Residue replacements in a minibinder designed against a putative ester cyclase

The target was a putative ester cyclase from Kribbella.

Target sequence: MDHETAEDFYRRYMERCNAHRFDELDEFVHQDVRINDEPAGLDQYAAGLRAMVAPFVDYRWQVLELLVDGDRLAARFNDTGVLRDGRKLETQEFAVYHLDDGKIAEVRGVWVKADTSVLNQLDDA

Starting minibinder sequence: IRRLLAETEPKIRELARNYGPEEAMARALELIEEVVEENPQYPPGDLREALIVPAQEVMSQRFGGP

Predicted complex (target, then binder):
């Protein structure tokens, strides 16, 4: 897959995710997708995204960087979630994907631990 | 507060092992509200935020992100 085609694929994939259309991921993700070296499947992948957004009244992923090397993609994004009381959480995420036959067959990701400033405030109590 | 996090995170990890993603998070959120109610010495919004972060981390590690 050339670089321009991979960028278009990932842009459309992230648009689908940001629309929270998690029952419509089969265009981008293999039925037998593996997550963090574990077998998962598309249904679990979609359910995982639903679980991730569940605490929030709004949640979006903003792509900050995308690197493409053949059938491999690496992305960094800023996650913004709005809680029911209006409080906003921001976190960064890194993901590396392997594509097979034009779809995500593997994803490995790390969630960068959120700022602990609220924990420091609570520890002062 | 670090004691509350240390006590709560393993329970969230157990939920992620025993349930599918959506039920695991729903049960984790119920647990978080119980902890918030049981600890009125802390502002509830701050404590809830502090506990939601490890829940997201556990679920992301177990079930992935986009």
């Amino acid at each position: 897959m050339d670089h321009e085609t991979a960028e278009d694929f990932y842009r459309r994939y992230m648009e689908r995710c940001n629309a929270h259309r998690f029952d419509e991921l089969d265009e981008f993700v293999h039925q037998d997708v593996r997550i963090n070296d574990e077998p998962a499947g598309l249904d679990q992948y979609a359910a995982g995204l639903r679980a991730m957004v569940a605490p929030f009244v709004d949640y979006r992923w903003q792509v900050l960087e995308l690197l493409v090397d053949g059938d491999r993609l690496a992305a960094r994004f800023n996650d913004t979630g709005v809680l029911r009381d209006g409080r906003k959480l921001e976190t960064q995420e890194f993901a590396v994907y392997h594509l097979d036959d034009g779809k995500i067959a593997e994803v490995r990701g790390v969630w960068v631990k959120a700022d602990t400033s609220v924990l420091n405030q609570l520890d002062d109590a | 507060i670090r004691r509350l996090l240390a006590e709560t995170e393993p329970k969230i990890r157990e939920l992620a092992r025993n349930y599918g993603p959506e039920e695991a998070m729903a049960r984790a959120l119920e647990l978080i509200e119980e902890v918030v109610e049981e600890n009125p010495q802390y502002p509830p919004g701050d404590l809830r935020e502090a506990l939601i972060v490890p829940a997201q981390e556990v679920m992301s590690q177990r079930f992935g992100g986009p």

All structures and binding changes described here were predicted by a model, and none was measured in the laboratory.

Step 1 put methionine in place of Leu5 in the binder's first helix and arginine in place of Glu57 in its third. Leu5 had rested on target Leu119, while Glu57 had only grazed target Trp111 and Lys113. The design was predicted to bind more tightly and became the incumbent, the best design so far and the basis for further replacements. Met5 kept the leucine's contact and Arg57 lay against Trp111. Either may have improved the packing.

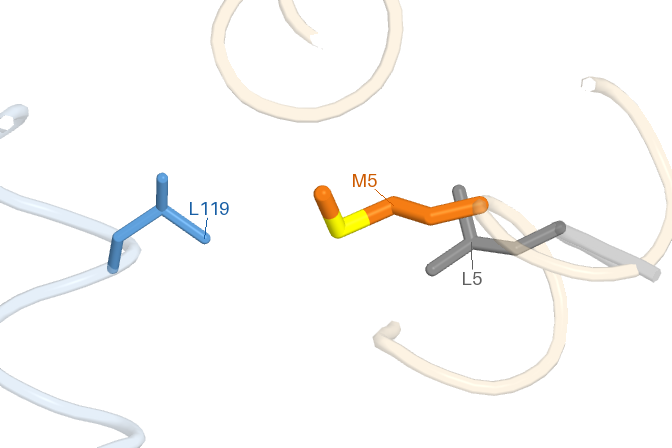
Methionine (orange) in place of binder Leu5 (gray), with target Leu119 (blue). The close-ups each come from a single predicted structure, whose polar contacts are dashed; only those that persist from model to model count as bonds in the text.

Step 2 tried arginine in place of Glu49 and alanine in place of Ile52, both in the third helix. Glu49 had formed a salt bridge with target Arg87 and hydrogen bonds with target Thr116, Ser117 and Val118, and Ile52 had touched target Leu83. Predicted affinity decreased, and the incumbent stood. Arg49 paired with target Asp115 but also lay against Arg87, and Ala52 no longer reached Leu83. Charge repulsion and lost hydrophobic contact were both plausible causes.

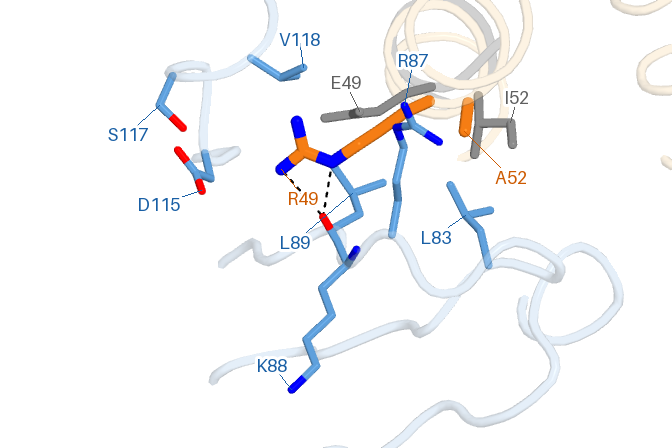
Arginine and alanine in place of binder Glu49 and Ile52, with target Leu83, Arg87 and Asp115.

Step 3 restored glutamate in place of Arg57 and put histidine in place of Ser60, a turn further along the third helix. Both outgoing residues had leaned on target Trp111. The result was a better predicted binder and became the incumbent. Glu57 formed a salt bridge with target Lys113. His60 settled among target Met52, Gly109, Val110 and Trp111, hydrogen bonding to target Glu93 and, through its backbone, to target Asn36. The fuller packing, the new charge pair or both probably contributed.

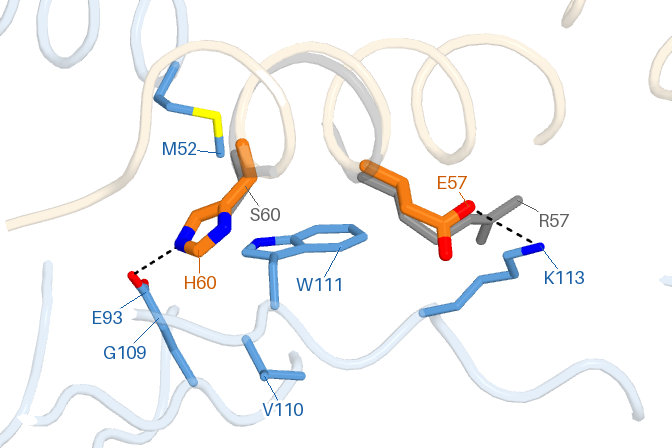
Histidine and glutamate in place of binder Ser60 and Arg57, with target Met52, Glu93, Trp111 and Lys113.

Step 4 introduced valine in place of Arg2 and leucine in place of His60. Arg2, in the first helix, had merely brushed the target near Asp123, whereas His60 had bonded to target Glu93. The design was much less likely to bind, by the model, and was discarded. Val2 made almost no contact. Leu60 kept most of the histidine's neighbors but lost target Gly109 and the Glu93 hydrogen bond. These modest differences did not readily explain so large a decline.

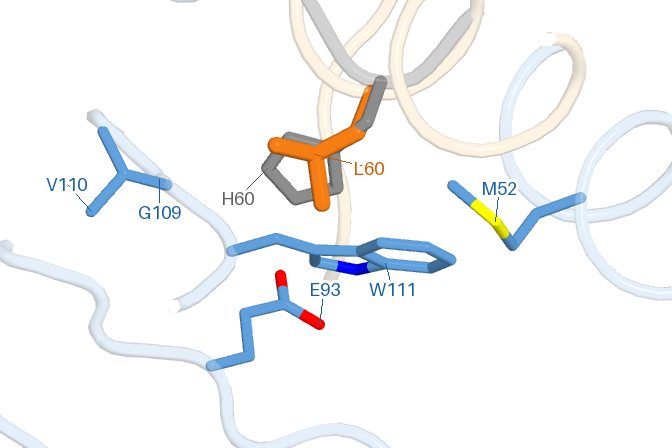
Leucine in place of binder His60, with target Met52, Glu93, Gly109 and Trp111.

Step 5 put arginine in place of Pro21 in the second helix and isoleucine in place of Asp46 in the third. Pro21 had sat against target Gln44, Ala47 and Gly48, and Asp46 had paired with target Arg87. Predicted affinity decreased sharply, so neither was kept. The model could not place the binder reliably. Arginine may have been too bulky for that close approach to a target helix, and isoleucine could not form the salt bridge.

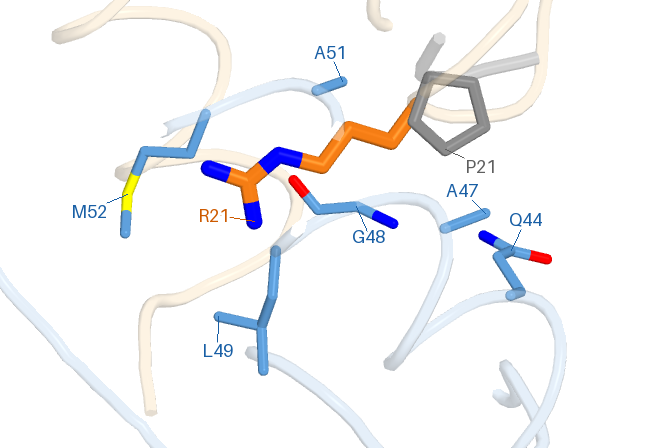
Arginine in place of binder Pro21, with target Gln44, Ala47 and Gly48.

Step 6 tested glutamine in place of Glu57 and tyrosine in place of Pro66, the binder's C-terminal residue. Glu57 had paired with target Lys113, and Pro66 had nestled among target Met14, Leu49, Trp61 and Phe77. The design was predicted to bind more weakly and was dropped. Gln57 lacked the salt bridge, and Tyr66 packed only against target Leu49 and Met52, suggesting that the large, polar-tipped ring suited this hydrophobic pocket less well.

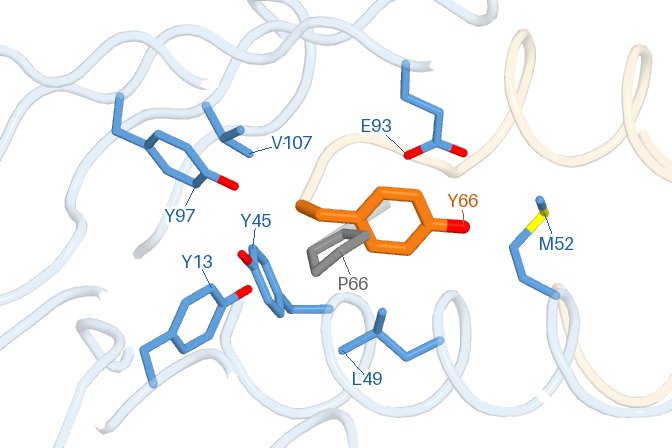
Tyrosine in place of binder Pro66, with target Leu49, Met52 and Tyr97.

Step 7 put phenylalanine in place of Met5 and lysine in place of Gly64, in the binder's tail. Met5 had touched target Leu119, and Gly64 had skimmed target Ile35, Asn36 and Met52. The pair was predicted to be very harmful and was rejected. Phe5 scarcely reached Leu119. Lys64 formed a salt bridge with target Glu93, but binder Gln56 and His60 lost hydrogen bonds to Met52 and Asn36, respectively. Making room for lysine may have displaced the third helix.

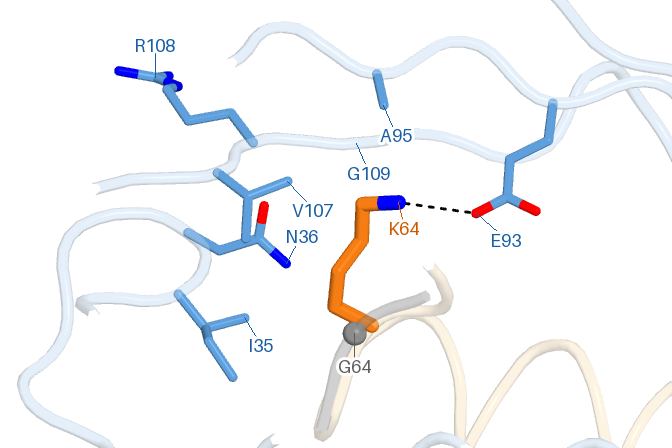
Lysine in place of binder Gly64, with target Ile35, Glu93, Val107 and Gly109.

Step 8 introduced phenylalanine in place of both Gly45, in the third helix, and Gly65, in the tail. Gly45 had lain near target Asp85 and Arg87, and the Gly65 backbone had hydrogen bonded to target Tyr45. This was a far poorer predicted binder, and the incumbent remained. Phe45 met Asp85, while Phe65 contacted target Ile35, Val107, Gly109 and Val110 without the Tyr45 bond. Binder Glu49, Ile52 and Val53 each lost packing, as though the added bulk had unseated their helix.

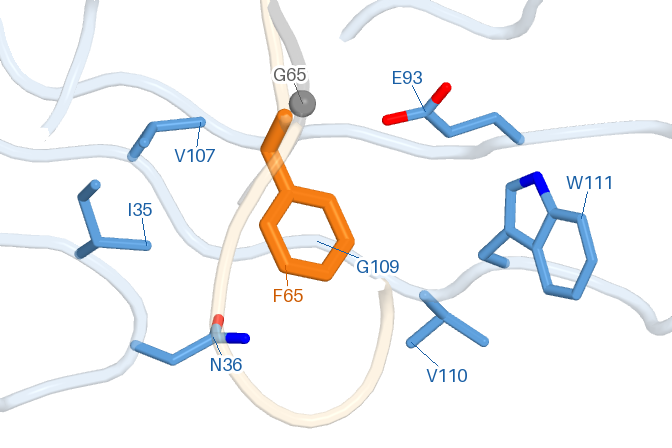
Phenylalanine in place of binder Gly65, with target Ile35, Val107, Gly109 and Val110.

Step 9 tried tyrosine in place of Val53 and leucine in place of Gln56, midway along the third helix. Val53 had touched target Trp111 and Lys113, and Gln56 target Met52, Phe56 and Trp111. Predicted affinity was about the same, and the incumbent was retained. Tyr53 additionally reached target Leu89, Ala114 and Thr116, while Leu56 kept the glutamine's packing without its hydrogen bond. Gains and losses may have canceled, or both may have been small.

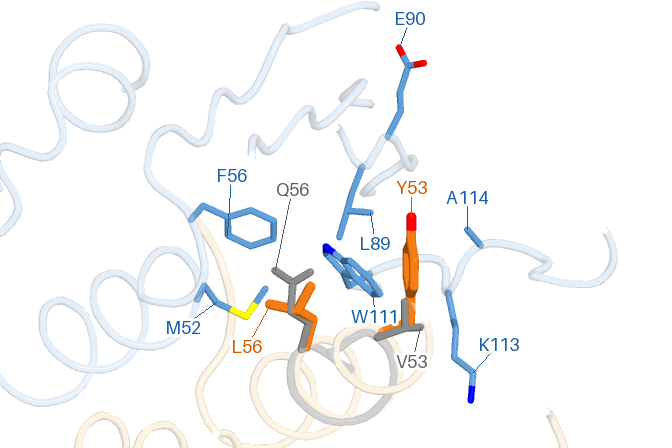
Leucine and tyrosine in place of binder Gln56 and Val53, with target Met52, Phe56, Leu89 and Trp111.

Step 10 put aspartate in place of Glu22 and isoleucine in place of Leu29, both in the second helix. Glu22 had rested on target Ala47 and Arg50, and Leu29 on target Pro55. The design was less likely to bind, by the model, and was set aside. Asp22 formed a salt bridge with Arg50 and Ile29 added target Ala54, but binder Gln56 and His60 lost hydrogen bonds. The local gains perhaps came at the expense of the third helix's fit.

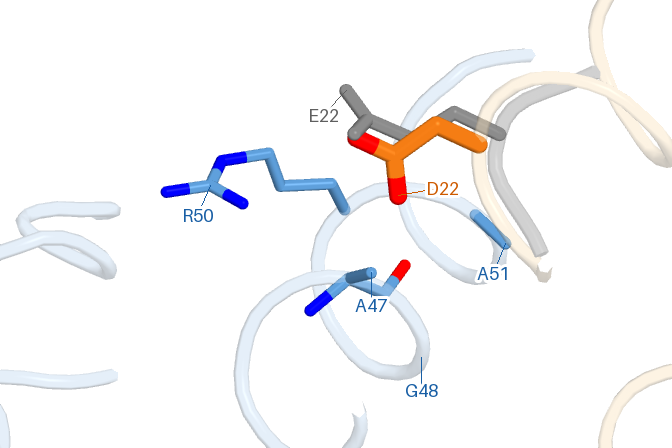
Aspartate in place of binder Glu22, with target Ala47 and Arg50.

Step 11 tested proline in place of Phe63, at the end of the third helix, and leucine in place of Pro66. Phe63 had lightly touched target Ile35, Gln44 and Gly48, and Pro66 had occupied the pocket around target Trp61. The design was predicted to bind much more weakly and was not kept. Pro63 made little contact, while Leu66 retained the pocket and added target Cys17. The contacts explained little, though proline may have distorted the helix where it led into the tail.

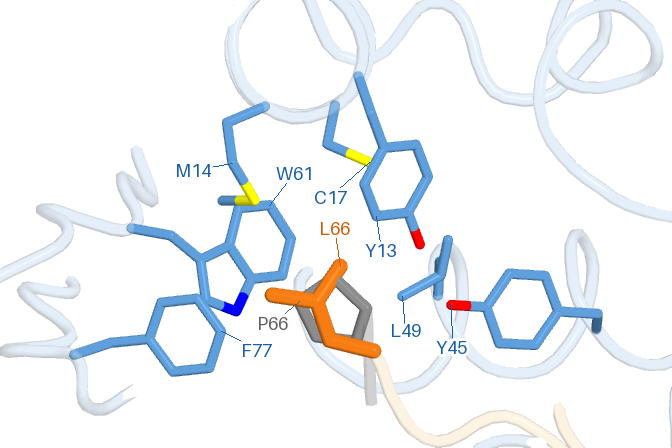
Leucine in place of binder Pro66, with target Met14, Cys17, Leu49, Trp61 and Phe77.

Step 12 combined arginine in place of Pro21 with glutamine in place of Glu49. The proline had abutted target Gln44, Ala47 and Gly48, and the glutamate had paired with target Arg87. Predicted affinity decreased greatly, leaving the incumbent unchanged. As in step 5, no dependable binding arrangement emerged. The shared Arg21 was a likely cause, although both steps also removed an acidic partner of Arg87.

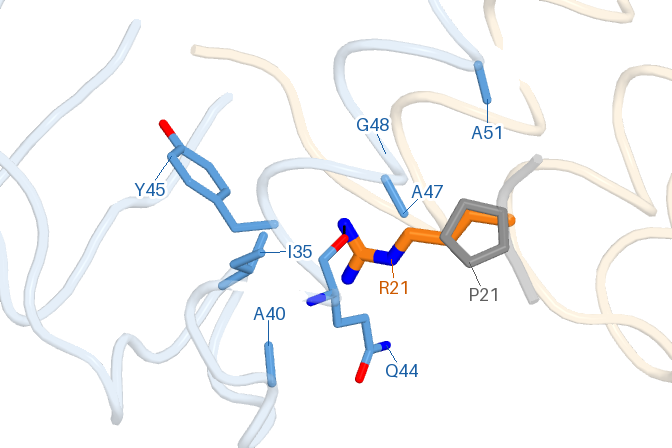
Arginine in place of binder Pro21, with target Gln44, Tyr45, Ala47 and Gly48.

Step 13 put asparagine in place of Glu22 and valine in place of Ala50. Glu22 had contacted target Ala47 and Arg50, while Ala50, in the third helix, had hardly reached target Leu119 and Leu122. The pair was predicted to be harmful and was dropped. Val50 packed against target Val118 and Leu119, but Asn22 lost Arg50. A short, neutral side chain may have complemented that arginine less well.

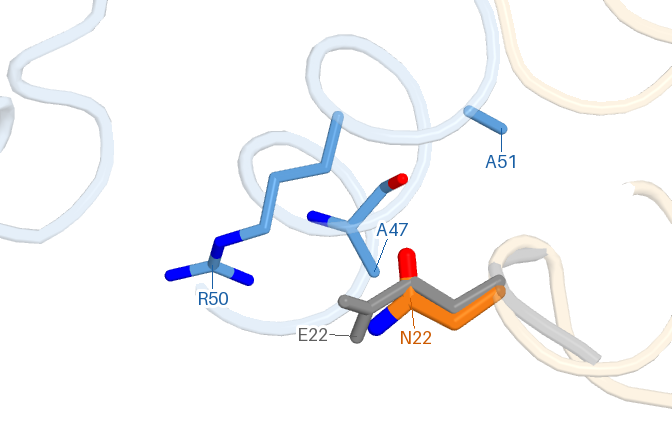
Asparagine in place of binder Glu22, with target Ala47, Arg50 and Ala51.

Step 14 introduced valine in place of Pro54 and methionine in place of Gln56, both in the third helix. Pro54 had made no consistent target contact. Gln56 had lain among target Met52, Phe56 and Trp111, hydrogen bonding to the Met52 backbone. Predicted affinity increased, and the design became the incumbent. Met56 kept those neighbors and added target Pro55 and Tyr59, while Val54 stayed off the interface. Flexible, nonpolar methionine probably suited this aromatic patch, and removing a proline may have steadied the helix.

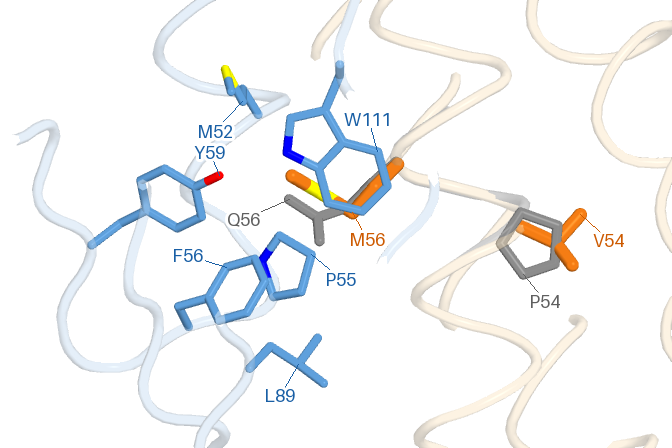
Methionine and valine in place of binder Gln56 and Pro54, with target Met52, Pro55, Phe56, Tyr59 and Trp111.

Step 15 tried valine in place of Ile52 and lysine in place of Arg62, in the same helix. Ile52 had touched target Pro55 and Leu83, and Arg62 had grazed target Gln44. The replacements were predicted to be harmless but brought no gain and were not adopted. Val52 preserved both contacts and Lys62 made none that persisted, so the interface presumably changed little.

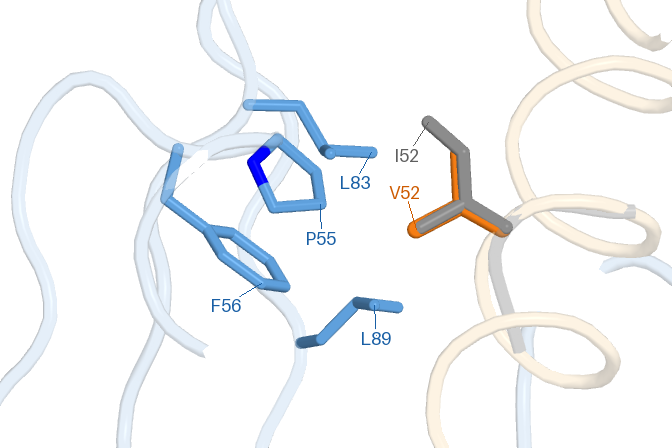
Valine in place of binder Ile52, with target Pro55 and Leu83.

Step 16 put asparagine in place of Arg2 and aspartate in place of Glu49. In the incumbent, these had formed salt bridges with target Asp123 and Arg87, respectively. Predicted binding was essentially unchanged, and the incumbent stood. Asn2 left the interface, while Asp49 held on to Arg87 despite approaching the like-charged target Asp85. This suggested that the Arg2 bridge was dispensable and that either acid could serve at binder position 49.

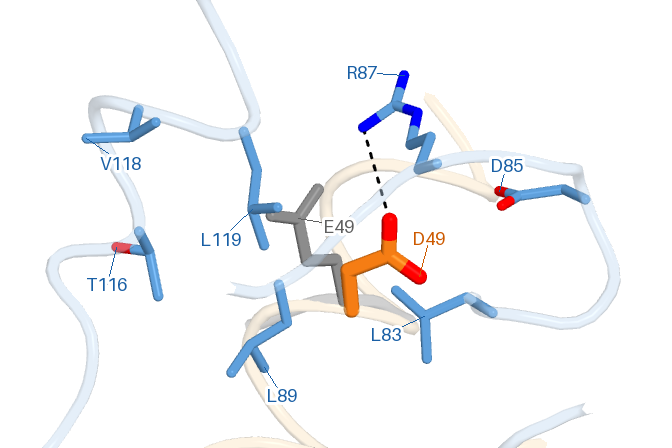
Aspartate in place of binder Glu49, with target Leu83, Asp85 and Arg87.

Step 17 tested isoleucine in place of Tyr42 and valine in place of His60. Tyr42, in a binder loop, had no lasting target contact, whereas His60 had packed broadly and bonded to target Asn36 and Glu93. The design was about as likely to bind, by the model, and was not carried forward. Ile42 stayed clear of the target, and Val60 touched only target Met52 and Trp111. The histidine's hydrogen bonds therefore seemed inessential, at least in this design.

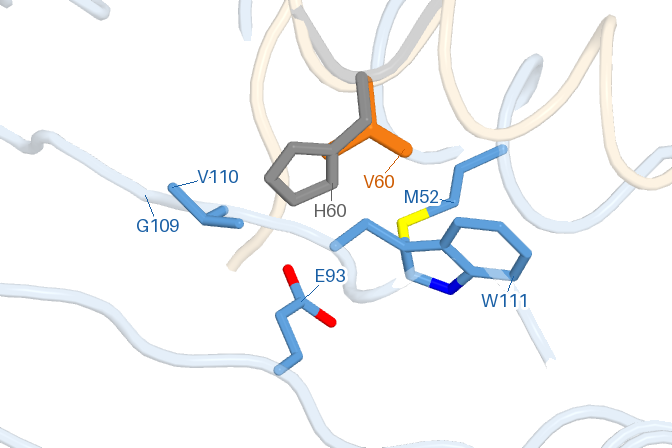
Valine in place of binder His60, with target Met52, Glu93 and Trp111.

Step 18 put proline in place of Leu29 and aspartate in place of Gly65. Leu29 had rested on target Pro55, and the Gly65 backbone had bonded to target Tyr45. The result was a much poorer predicted binder and was rejected. Its position on the target was too uncertain to assign contacts. Proline may have disrupted the second helix, and aspartate may have brought charge and bulk too near the hydrophobic pocket.

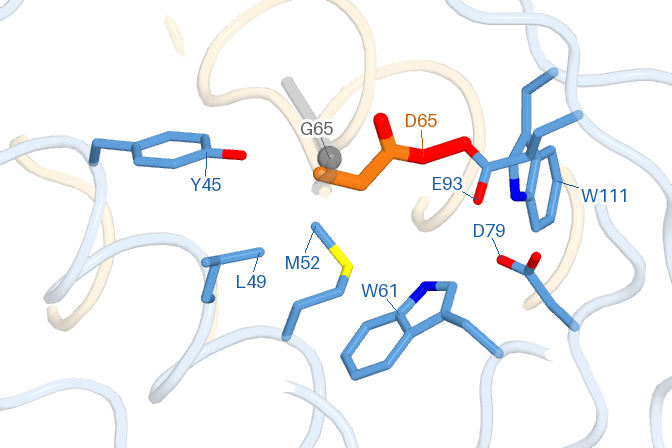
Aspartate in place of binder Gly65, with target Tyr45, Leu49, Asp79 and Glu93.

The best design overall was that of step 14, a far better predicted binder than the starting sequence, with a confidently modeled interface. It carried methionine in place of Leu5, histidine in place of Ser60, valine in place of Pro54 and methionine in place of Gln56.

Final minibinder sequence: IRRLMAETEPKIRELARNYGPEEAMARALELIEEVVEENPQYPPGDLREALIVVAMEVMHQRFGGP

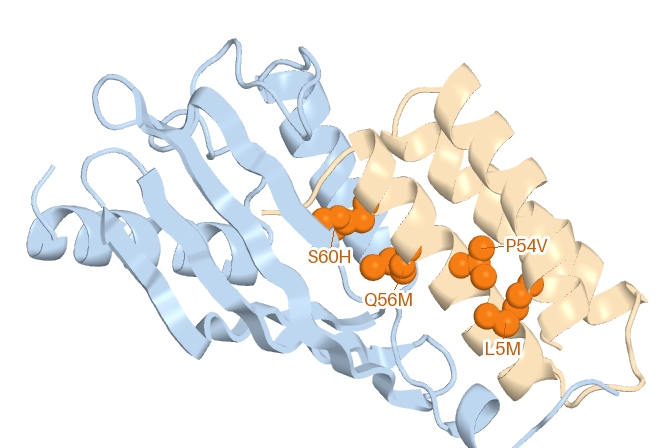
The final complex, with the target pale blue, the binder pale orange and side chains that differ from the start as orange spheres.

Because replacements came in pairs, the preferences of single positions remained inferences. The predictions favored an interface carried by the binder's third helix and tail. Along that helix, they favored acids at positions 46 and 49 facing target Arg87, isoleucine or valine at 52 against target Pro55 and Leu83, and methionine at 56 among target Met52, Phe56, Tyr59 and Trp111. Binder Val53 and Glu57 also covered Trp111, as did histidine or valine at 60, although the design with leucine there fared much worse. In the tail, the model favored glycines at 64 and 65 leading a compact, nonpolar Pro66 into the pocket of target Met14, Leu49 and Trp61. Supporting contacts came from binder Met5 on target Leu119, Pro21 near target Gly48, Glu22 beside target Arg50, and Met25 and Leu29 on target Pro55. The predictions disfavored designs with bulky or charged residues in place of the tail glycines, arginine at binder position 21, new prolines in the helices, or the loss of either acid facing target Arg87.